# Reading a minibinder's interface with an HNH endonuclease

A tryptophan sits among leucines on a helix of our target, an HNH endonuclease. Against this helix lies a 65-residue minibinder of three helices. Every structure and binding outcome here comes from computation, and none has been measured.

Target: MKTCKGCQRRLPASEFWKRESSTDGLQFRCKECQRPGYRDRHKAAERLRAAEYGRAWRTANATHVSDYRGRVRERNAAQARAYRYRVRVATHLQETEAVYTLWHSLNGSGERAEPIDPRAVVAHWEATGMANTCRNGCGNAWREIVHAVPLYEGGEHTPANLVPQCRKPNCSPAGLAVAATATNRPSTSTT

Starting binder: MKKKKKRKVTSEEKKALKVIAKRAKRYSKDPKKEFINFLFKDVKESPDAGYYENIFKTFEEALDE

Here is the predicted structure of the unmutated complex.
Amino acid sequence: MKTCKGCQRRLPASEFWKRESSTDGLQFRCKECQRPGYRDRHKAAERLRAAEYGRAWRTANATHVSDYRGRVRERNAAQARAYRYRVRVATHLQETEAVYTLWHSLNGSGERAEPIDPRAVVAHWEATGMANTCRNGCGNAWREIVHAVPLYEGGEHTPANLVPQCRKPNCSPAGLAVAATATNRPSTSTT
Amino acid sequence: MKKKKKRKVTSEEKKALKVIAKRAKRYSKDPKKEFINFLFKDVKESPDAGYYENIFKTFEEALDE
């Protein structure tokens, strides 16, 4: 009995061709494995086994790849939301900066505050819980950035004095109520 | 005839007025009235009437853009 190296079956010596150079005088593969078409049959089995390994590998790693891609997508989405929010704050801050610039030019004294970094405003609002809604607690989305203490009352132009506010007519923060009651009669004197 | 030097609207003031006008167009039914109210309410003293007129004219021009 000799084991065929081609098919791994134990076969009688009669199933092997003779080979003078071998220790037992027999070929390593049986007569069936040496028949024409053996290589095509063996390659087909190898391809099937490789396909089975490929499917098993994809199955075993599909969960990890999917989870990783899911985490990356969520992180990218969160970063995009934070960026868009910072851009929204920057846009409305430009309007507030323009008001400050004109107010300072018209009132004409003192050192001018530096332009405010929108990131400092976002950081301040996140730290104090003012993001996304009007600072009066009305629940409406904010539409503008205003000075909590008005500039004409001595309020500073700093992130700490900037608050998000809706433009609803009946939403009355203390600052808006005070501004609504301020005198409208400026001096007409010239220099 | 007046002999005083006219104060001009600065480039920075003009940029600010364009931004304020763009916001006023977006939110106000009467941007000119809203801006006049801002001038009277938030400004304590004018350096001269000619300068205020130039500021207002610059705001009006920005509204028409």
């Amino acid at each position: 009995m000799k084991t065929c190296k081609g098919c791994q079956r134990r076969l009688p010596a009669s199933e092997f061709w003779k080979r003078e150079s071998s220790t037992d005088g027999l070929q390593f593969r049986c007569k069936e494995c040496q028949r024409p078409g053996y290589r095509d049959r063996h390659k087909a089995a190898e391809r099937l086994r490789a396909a089975e390994y490929g499917r098993a590998w994809r199955t075993a790693n599909a969960t990890h790849v999917s989870d990783y891609r899911g985490r990356v997508r969520e992180r990218n989405a969160a970063q995009a939301r934070a960026y868009r929010y910072r851009v929204r704050v920057a846009t409305h801050l430009q309007e507030t900066e323009a008001v400050y610039t004109l107010w300072h030019s018209l009132n004409g004294s003192g050192e001018r505050a530096e332009p405010i970094d929108p990131r400092a405003v976002v950081a301040h609002w996140e730290a104090t819980g003012m993001a996304n809604t009007c600072r009066n607690g009305c629940g409406n989305a904010w539409r503008e950035i205003v000075h909590a203490v008005p500039l004409y009352e001595g309020g500073e132009h700093t992130p700490a004095n900037l608050v998000p506010q809706c433009r609803k007519p009946n939403c009355s923060p203390a600052g808006l109520a005070v501004a609504a009651t301020a005198t409208n009669r400026p001096s007409t004197s010239t220099t | 005839m007046k002999k005083k030097k006219k104060r001009k609207v600065t480039s920075e003031e003009k940029k600010a007025l364009k931004v304020i006008a763009k916001r006023a167009k977006r939110y106000s039914k009467d941007p000119k009235k809203e801006f006049i109210n801002f001038l009277f309410k938030d400004v304590k003293e004018s350096p001269d009437a000619g300068y205020y007129e130039n500021i207002f004219k610059t705001f009006e021009e920005a509204l028409d853009e």

The binder's first helix runs along target E95, A98, T101, L102 and S105, and its second reaches L102, L106 and N107. Each trial mutates the parent, meaning the best design so far, and is judged against it. Mutations are always in the binder.

## Trial 1: I20W, R23K, V43L, Y51V

In the first helix, I20 rests on target A98, V99 and L102, and R23 on E95. V43 and Y51 touch target L106, and Y51 hydrogen-bonds to S105. Is the modelled effect on affinity enhancing, neutral or detrimental?

Prediction: Detrimental. K23 forms salt bridges with target E95 and E144, but W20 loses A98, and L43 and V51 leave L106. The binder shifts, taking its F35 and F38 off L102. Tryptophan may be too bulky here.

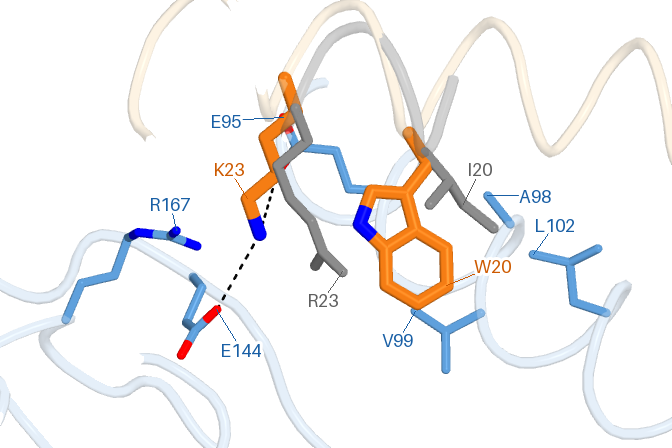
R23K and I20W near target E95, L102 and E144, with old side chains gray, new ones orange and target residues blue. Each close-up shows one of several predicted models, with close polar atoms joined by dashes; the description keeps to bonds found in a majority of the models.

## Trial 2: A16Y, F35Y, K41R, K44Y

Binder A16 lies against target A98 and T101, and F35 against L102. K41 grazes target Y152, and K44 makes a backbone hydrogen bond to N107. True or false: these mutations are expected to favor binding.

Prediction: False; they disfavor it. No reliable placement emerges, so we have no new contacts to read. Tyrosine may simply not fit the space alanine occupies.

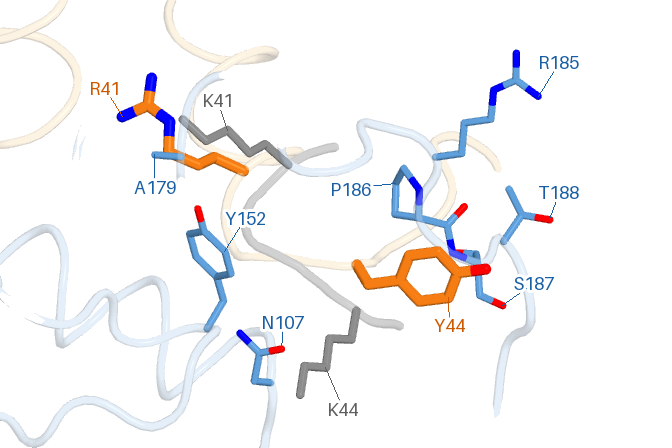
K41R and K44Y, overlaid on the parent's pose, near target N107 and Y152.

## Trial 3: E34Y, D42V, K44M, P47D

Binder E34 brushes target R167, D42 and K44 make backbone hydrogen bonds to N107, and P47 has no lasting contact. Does this set favor or disfavor predicted binding?

Prediction: It disfavors binding. V42 reaches target W103 and M44 leans on N107, but the pose moves and binder Y51 loses its bond to S105. The contacts single out no cause.

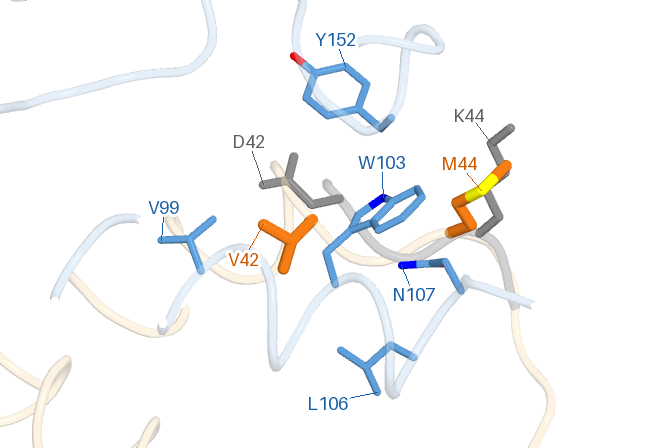
D42V and K44M near target W103, L106 and N107.

## Trial 4: D42A

D42, in the second helix, holds target N107 through a backbone hydrogen bond. If we make it alanine, do we lose predicted affinity?

Prediction: No, we gain a great deal, and this becomes the parent. A42 keeps that bond and nestles against target W103, although binder Y51 loses its bond to S105. A methyl group probably suits the indole ring better than a carboxylate, which is costly to strip of water. Valine also reaches W103 in trial 3, where its larger size or the other mutations may cancel the benefit.

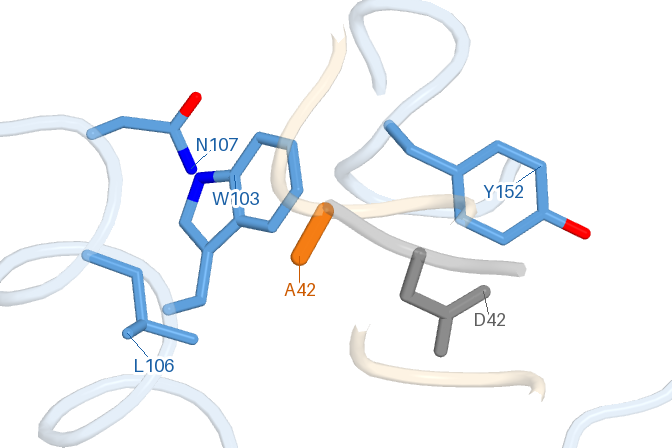
D42A near target W103, L106 and N107.

## Trial 5: R7Y, R26Y, F38Y, A42S

Binder R7 hydrogen-bonds to target S105, and R26 pairs with E95. F38 covers target V99 and L102, while A42 meets W103 and N107. What is the computed binding outcome?

Prediction: A large reduction. Y7 and Y26 find no stable partner, and Y38 and S42 only skim the surface of the target as the binder moves. New hydroxyls facing a nonpolar patch plausibly hurt, as may the lost salt bridge.

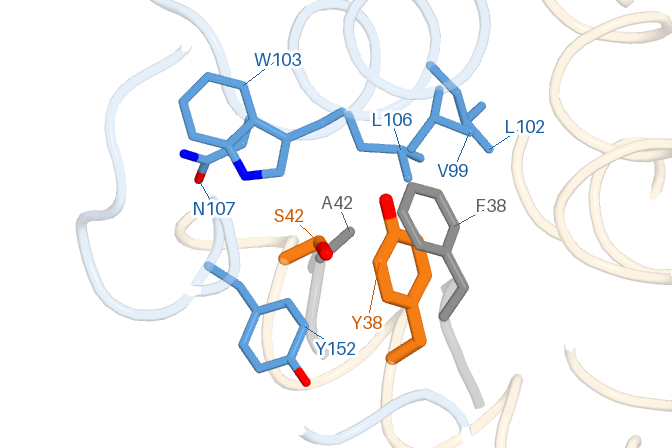
F38Y and A42S near target V99, L102 and W103.

## Trial 6: R23K, A24L, Y27D, K41M

Binder R23 touches target E95, and A24 has no regular partner. Y27 lies against target R143 and R167, bonding to the R143 backbone, and K41 hydrogen-bonds to Y152. A quick check on modelled binding: gain, loss or wash?

Prediction: Gain, and all four mutations are carried forward. K23 bridges to target E95 and E144, and D27 to R143, though each also nears a like charge. L24 reaches target L176, and M41 rests on Y152. Charge pairing and added nonpolar contact may both contribute.

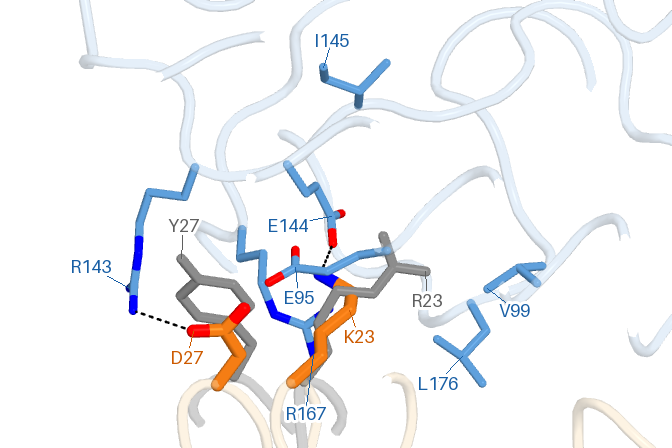
R23K and Y27D near target E95, R143, E144 and R167.

## Trial 7: R7S, E13D, I20A, D27E

Binder R7 and E13 hydrogen-bond to target S105, I20 contacts A98, V99, L102 and L176, and D27 pairs with R143. Would you class the predicted effect as enhancing, neutral or detrimental?

Prediction: Strongly detrimental. The binder has no dependable pose. Alanine could leave a hollow at the centre of the interface, and shorter side chains may fall short of target S105.

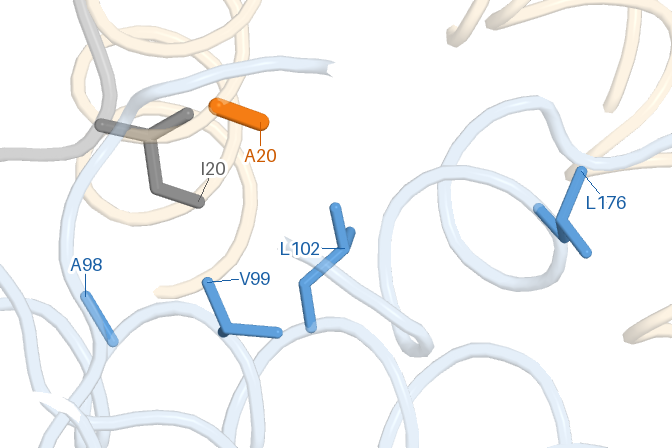
I20A near target A98, V99, L102 and L176.

## Trial 8: V19I

V19, in the first helix, leans on target E95 and A98. True or false: isoleucine should favor binding in the model.

Prediction: False; binding is essentially unaffected, and the parent stays. I19 touches the same residues, so its extra carbon seems to add little. Binder R7 and Y51 gain hydrogen bonds to target S105 with no evident benefit.

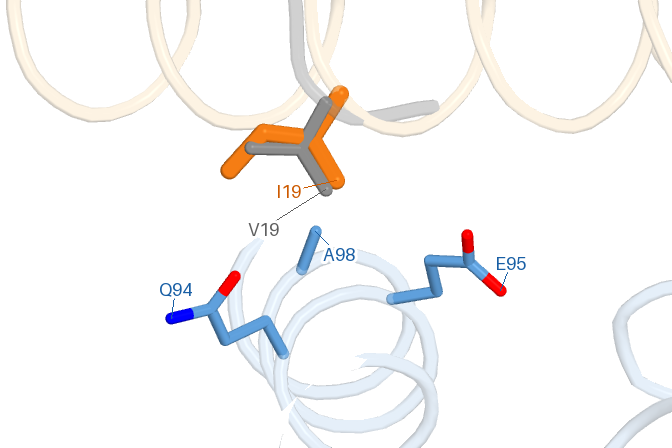
V19I near target Q94, E95 and A98.

## Trial 9: A16I, L24M, F38V, L39K

Binder A16 faces target A98 and T101, and L24 touches L176. F38 spans target V99, L102, W103 and L176, while L39 grazes L106. Is binding expected to be favored or disfavored?

Prediction: It is heavily disfavored, and the complex cannot be modelled with confidence. Crowding at position 16, less coverage at 38 and a charge beside target L106 are all possible causes.

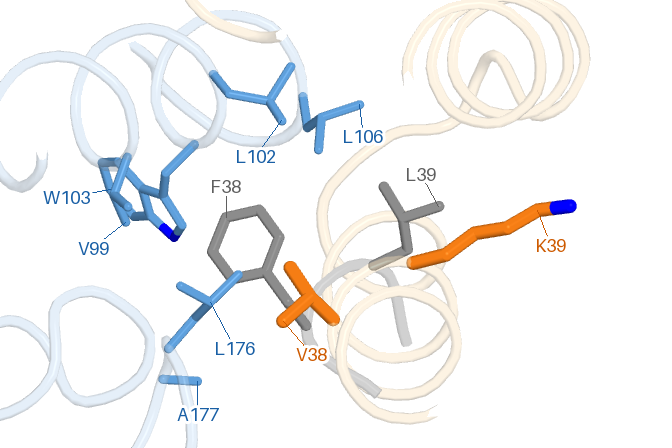
F38V and L39K, overlaid on the parent's pose, near target L102, W103 and L106.

## Trial 10: I20W, R26K, F38W, M41Q

Binder I20 and F38 share target V99, L102 and L176. R26 pairs with target E95, and M41 touches Y152. Do these mutations cost us predicted affinity?

Prediction: Yes, affinity falls. Q41 keeps Y152, but in the shifted pose both tryptophans lose target L176, as does binder L24. Neither K23 nor K26 bridges to E95. As in trial 1, W20 also loses A98, which again suggests a poor fit.

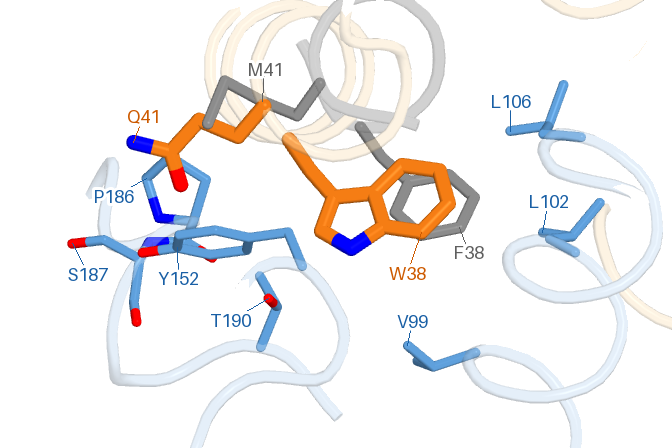
F38W and M41Q near target V99, L102 and Y152.

## Trial 11: E34I

E34, in the second helix, forms a salt bridge with target R167 and hydrogen-bonds to the L176 backbone. What happens to computed binding?

Prediction: No meaningful shift, so we keep the parent. The binder repositions, I34 settles against target A174 and G175, and binder D27 takes over the bridge to R167. These replacements may offset what is lost.

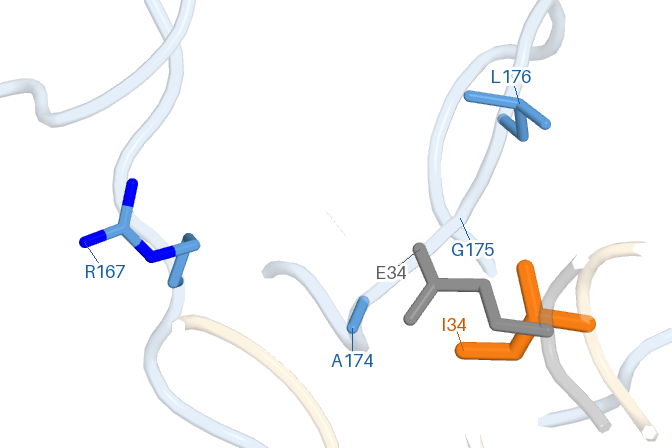
E34I near target R167, A174, G175 and L176.

## Trial 12: A16K, K23R, S28K, I55E

Binder A16 sits against target A98 and T101, and K23 pairs with E95 and E144. S28 brushes target R167, and I55, in the third helix, touches L102. Is the modelled result a gain, a loss or a wash?

Prediction: A large loss, with no trustworthy pose. Charges at positions 16 and 55 would face largely nonpolar surface, and K28 might repel target R167.

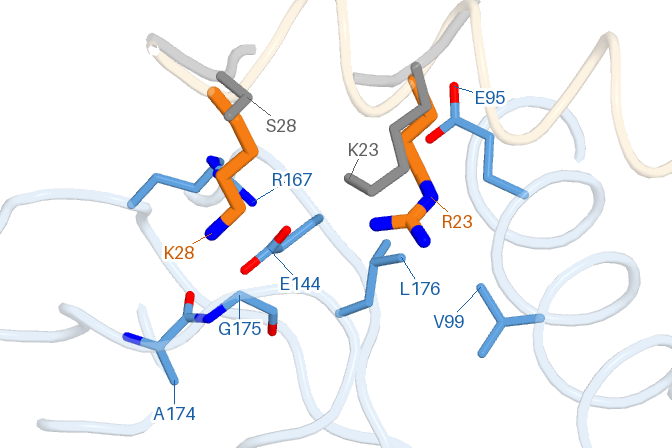
K23R and S28K, overlaid on the parent's pose, near target E95, E144 and R167.

## Trial 13: M41K

M41, in the second helix, lies against target Y152. Is restoring lysine predicted to be enhancing, neutral or detrimental?

Prediction: Neutral, and methionine stays. K41 still touches Y152, presumably through its hydrocarbon stem, while binder K23 loses its bridge to E95. This suggests that the gain in trial 6 comes mostly from the other mutations.

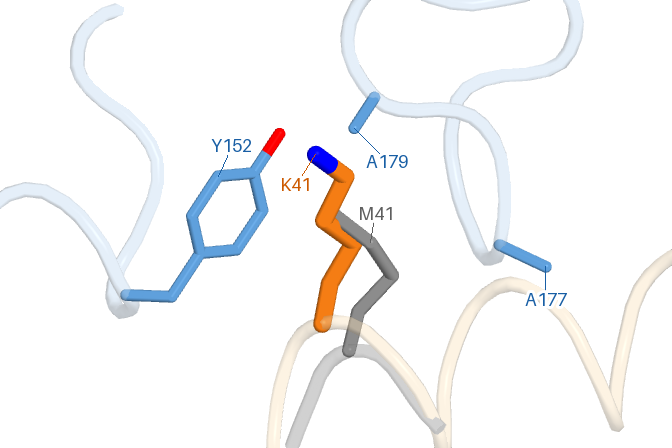
M41K near target Y152, A177 and A179.

## Trial 14: E13K, I20V, K23R, K44L

Binder E13 hydrogen-bonds to target S105, and I20 sits on the patch around L102. K23 bridges to target E95 and E144, while K44 skims N107 and Y152. True or false: this set favors computed binding.

Prediction: False; it strongly disfavors binding, and the binder's position is uncertain. As in trial 7, E13 changes while I20 shrinks, so we cannot tell their effects apart.

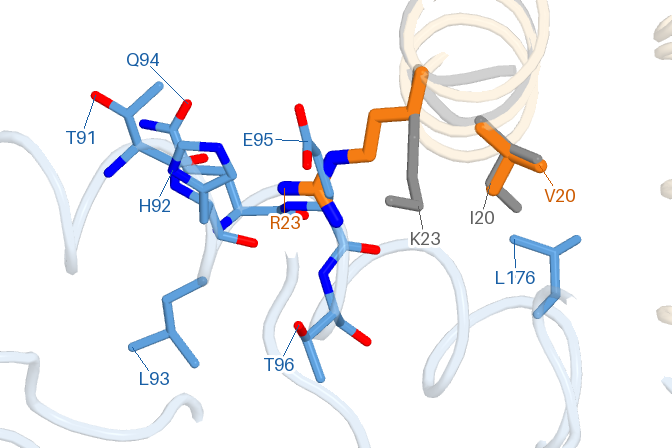
K23R and I20V, overlaid on the parent's pose, near target E95 and L176.

## Trial 15: R7Y, V19I, V43T

Binder R7, in a loop, hydrogen-bonds to the backbone of target S105. V19 touches target E95 and A98, and V43 has no persistent contact. Do these mutations favor or disfavor modelled binding?

Prediction: They favor it, and all three enter the parent. Y7 bonds to target S105, both Y7 and T43 meet L106, and I19 keeps valine's partners. Binder E34 gains contact with A174 and G175, while K23 loses its E95 bridge. Since V19I alone is neutral, better coverage of L106 is a likely explanation. Y7 makes no such contact in trial 5, so its neighbors seem to matter.

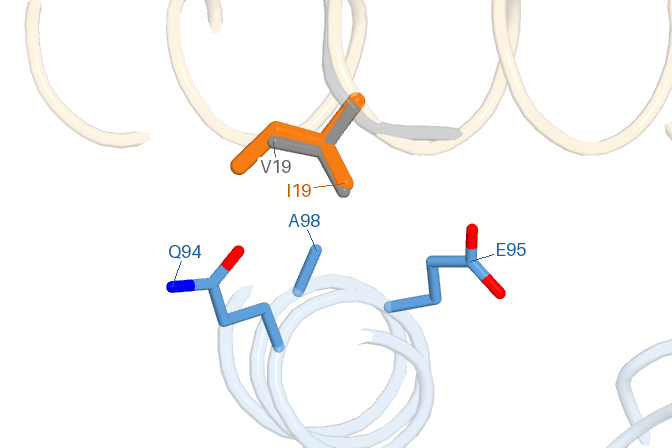
V19I near target Q94, E95 and A98.

## Trial 16: L17F, I20M, E34Q

Binder L17 touches target L102, and I20 covers A98, V99 and L102. E34 pairs with target R167 and contacts A174 and G175. If we make these mutations, is affinity expected to drop?

Prediction: Yes, it falls. F17 and M20 hold only L102, and Q34 disengages. As the pose changes, binder Y7 loses its bond to S105 and L24 leaves L176. Because E34 is replaceable in trial 11, poorer packing in the first helix is a reasonable suspect.

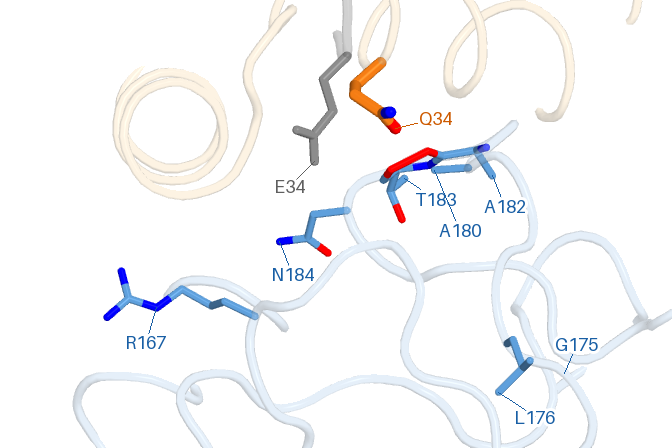
E34Q near target R167, G175 and L176.

## Trial 17: F38L, L39V, M41Y

Binder F38 reaches target V99, L102, W103, L176 and A177. L39 brushes target L106, and M41 touches Y152. What is the predicted binding outcome?

Prediction: No meaningful shift, and the parent stands. The binder moves, leaving L38 only grazing target V99, while V39 engages L106 and Y41 keeps Y152. The contacts do not readily explain why so much lost packing costs so little.

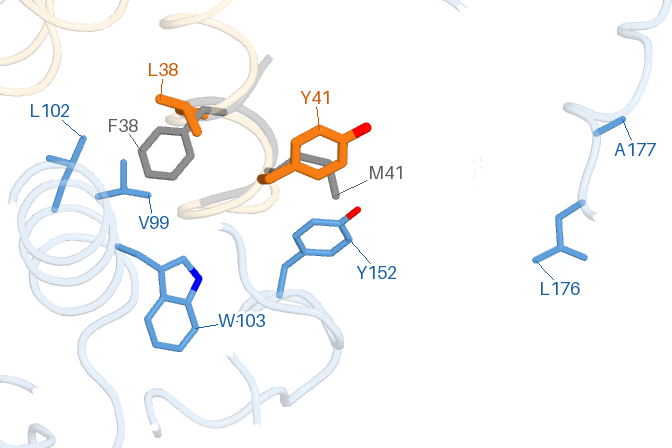
F38L and M41Y near target V99, W103 and Y152.

## Trial 18: E12R, D27N, E34M, F38W

Binder E12, D27 and E34 form salt bridges with target R112, R143 and R167 respectively, and F38 covers the patch around W103. In the model, is this a gain, a loss or a wash?

Prediction: Wash, so the parent is unchanged. Those bridges disappear, and R12 faces the like charge of R112. In a shifted pose, N27 hydrogen-bonds to target E144, M34 touches T190, and W38 extends to L106, Y152 and T191. The new contacts may compensate.

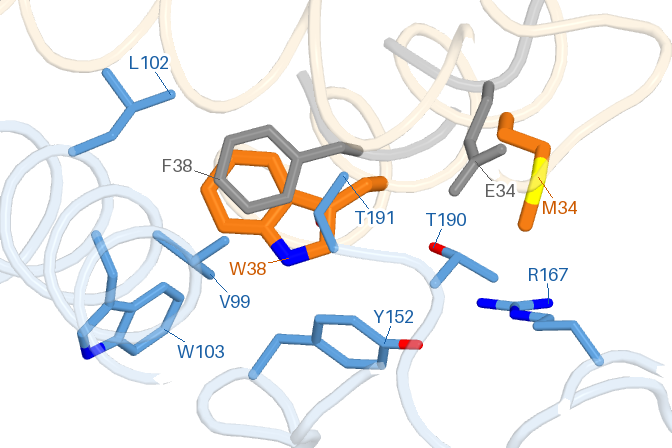
F38W and E34M near target W103, Y152, T190 and T191.

## What this target wants

The best design comes from trial 15 and carries R7Y, V19I, R23K, A24L, Y27D, K41M, D42A and V43T. Its interface is modelled with confidence, and its predicted binding is far better than that of the starting design.

Final binder: MKKKKKYKVTSEEKKALKIIAKKLKRDSKDPKKEFINFLFMATKESPDAGYYENIFKTFEEALDE

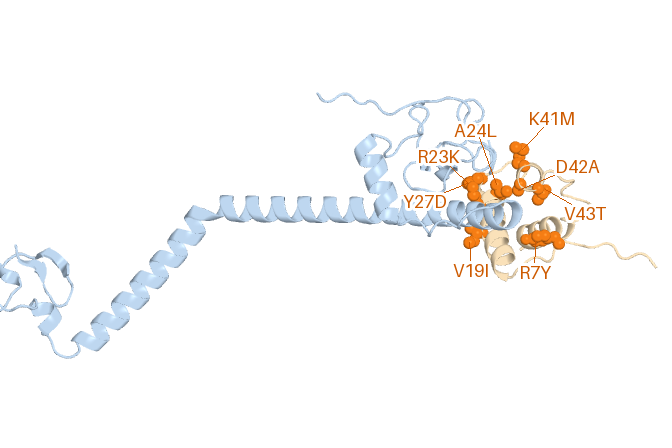
The final complex, with the target pale blue, the binder pale orange and side chains that differ from the start shown as orange spheres.

The predictions favor a closely fitted nonpolar centre over target A98, V99, L102, W103 and L106. The clearest evidence is for alanine in place of aspartate at binder position 42, beside W103. Alanine at 16 and isoleucine at 20 also look worth keeping: every variant that replaces either fares worse, though always alongside other mutations. Position 38 suits a large hydrophobic side chain, with phenylalanine retained and leucine or tryptophan tolerated in some combinations.

Around that centre, the predictions favor binder E13 at target S105, Y7 and T43 together at L106, and the combination of K23, L24 and D27 facing E144, L176 and R143. Positions 19, 34 and 41 accept alternatives, and individual outer salt bridges appear replaceable. The changes to avoid are added bulk at 16, resizing at 20, and new charges or hydroxyls pointing into the nonpolar patch around L102 and W103.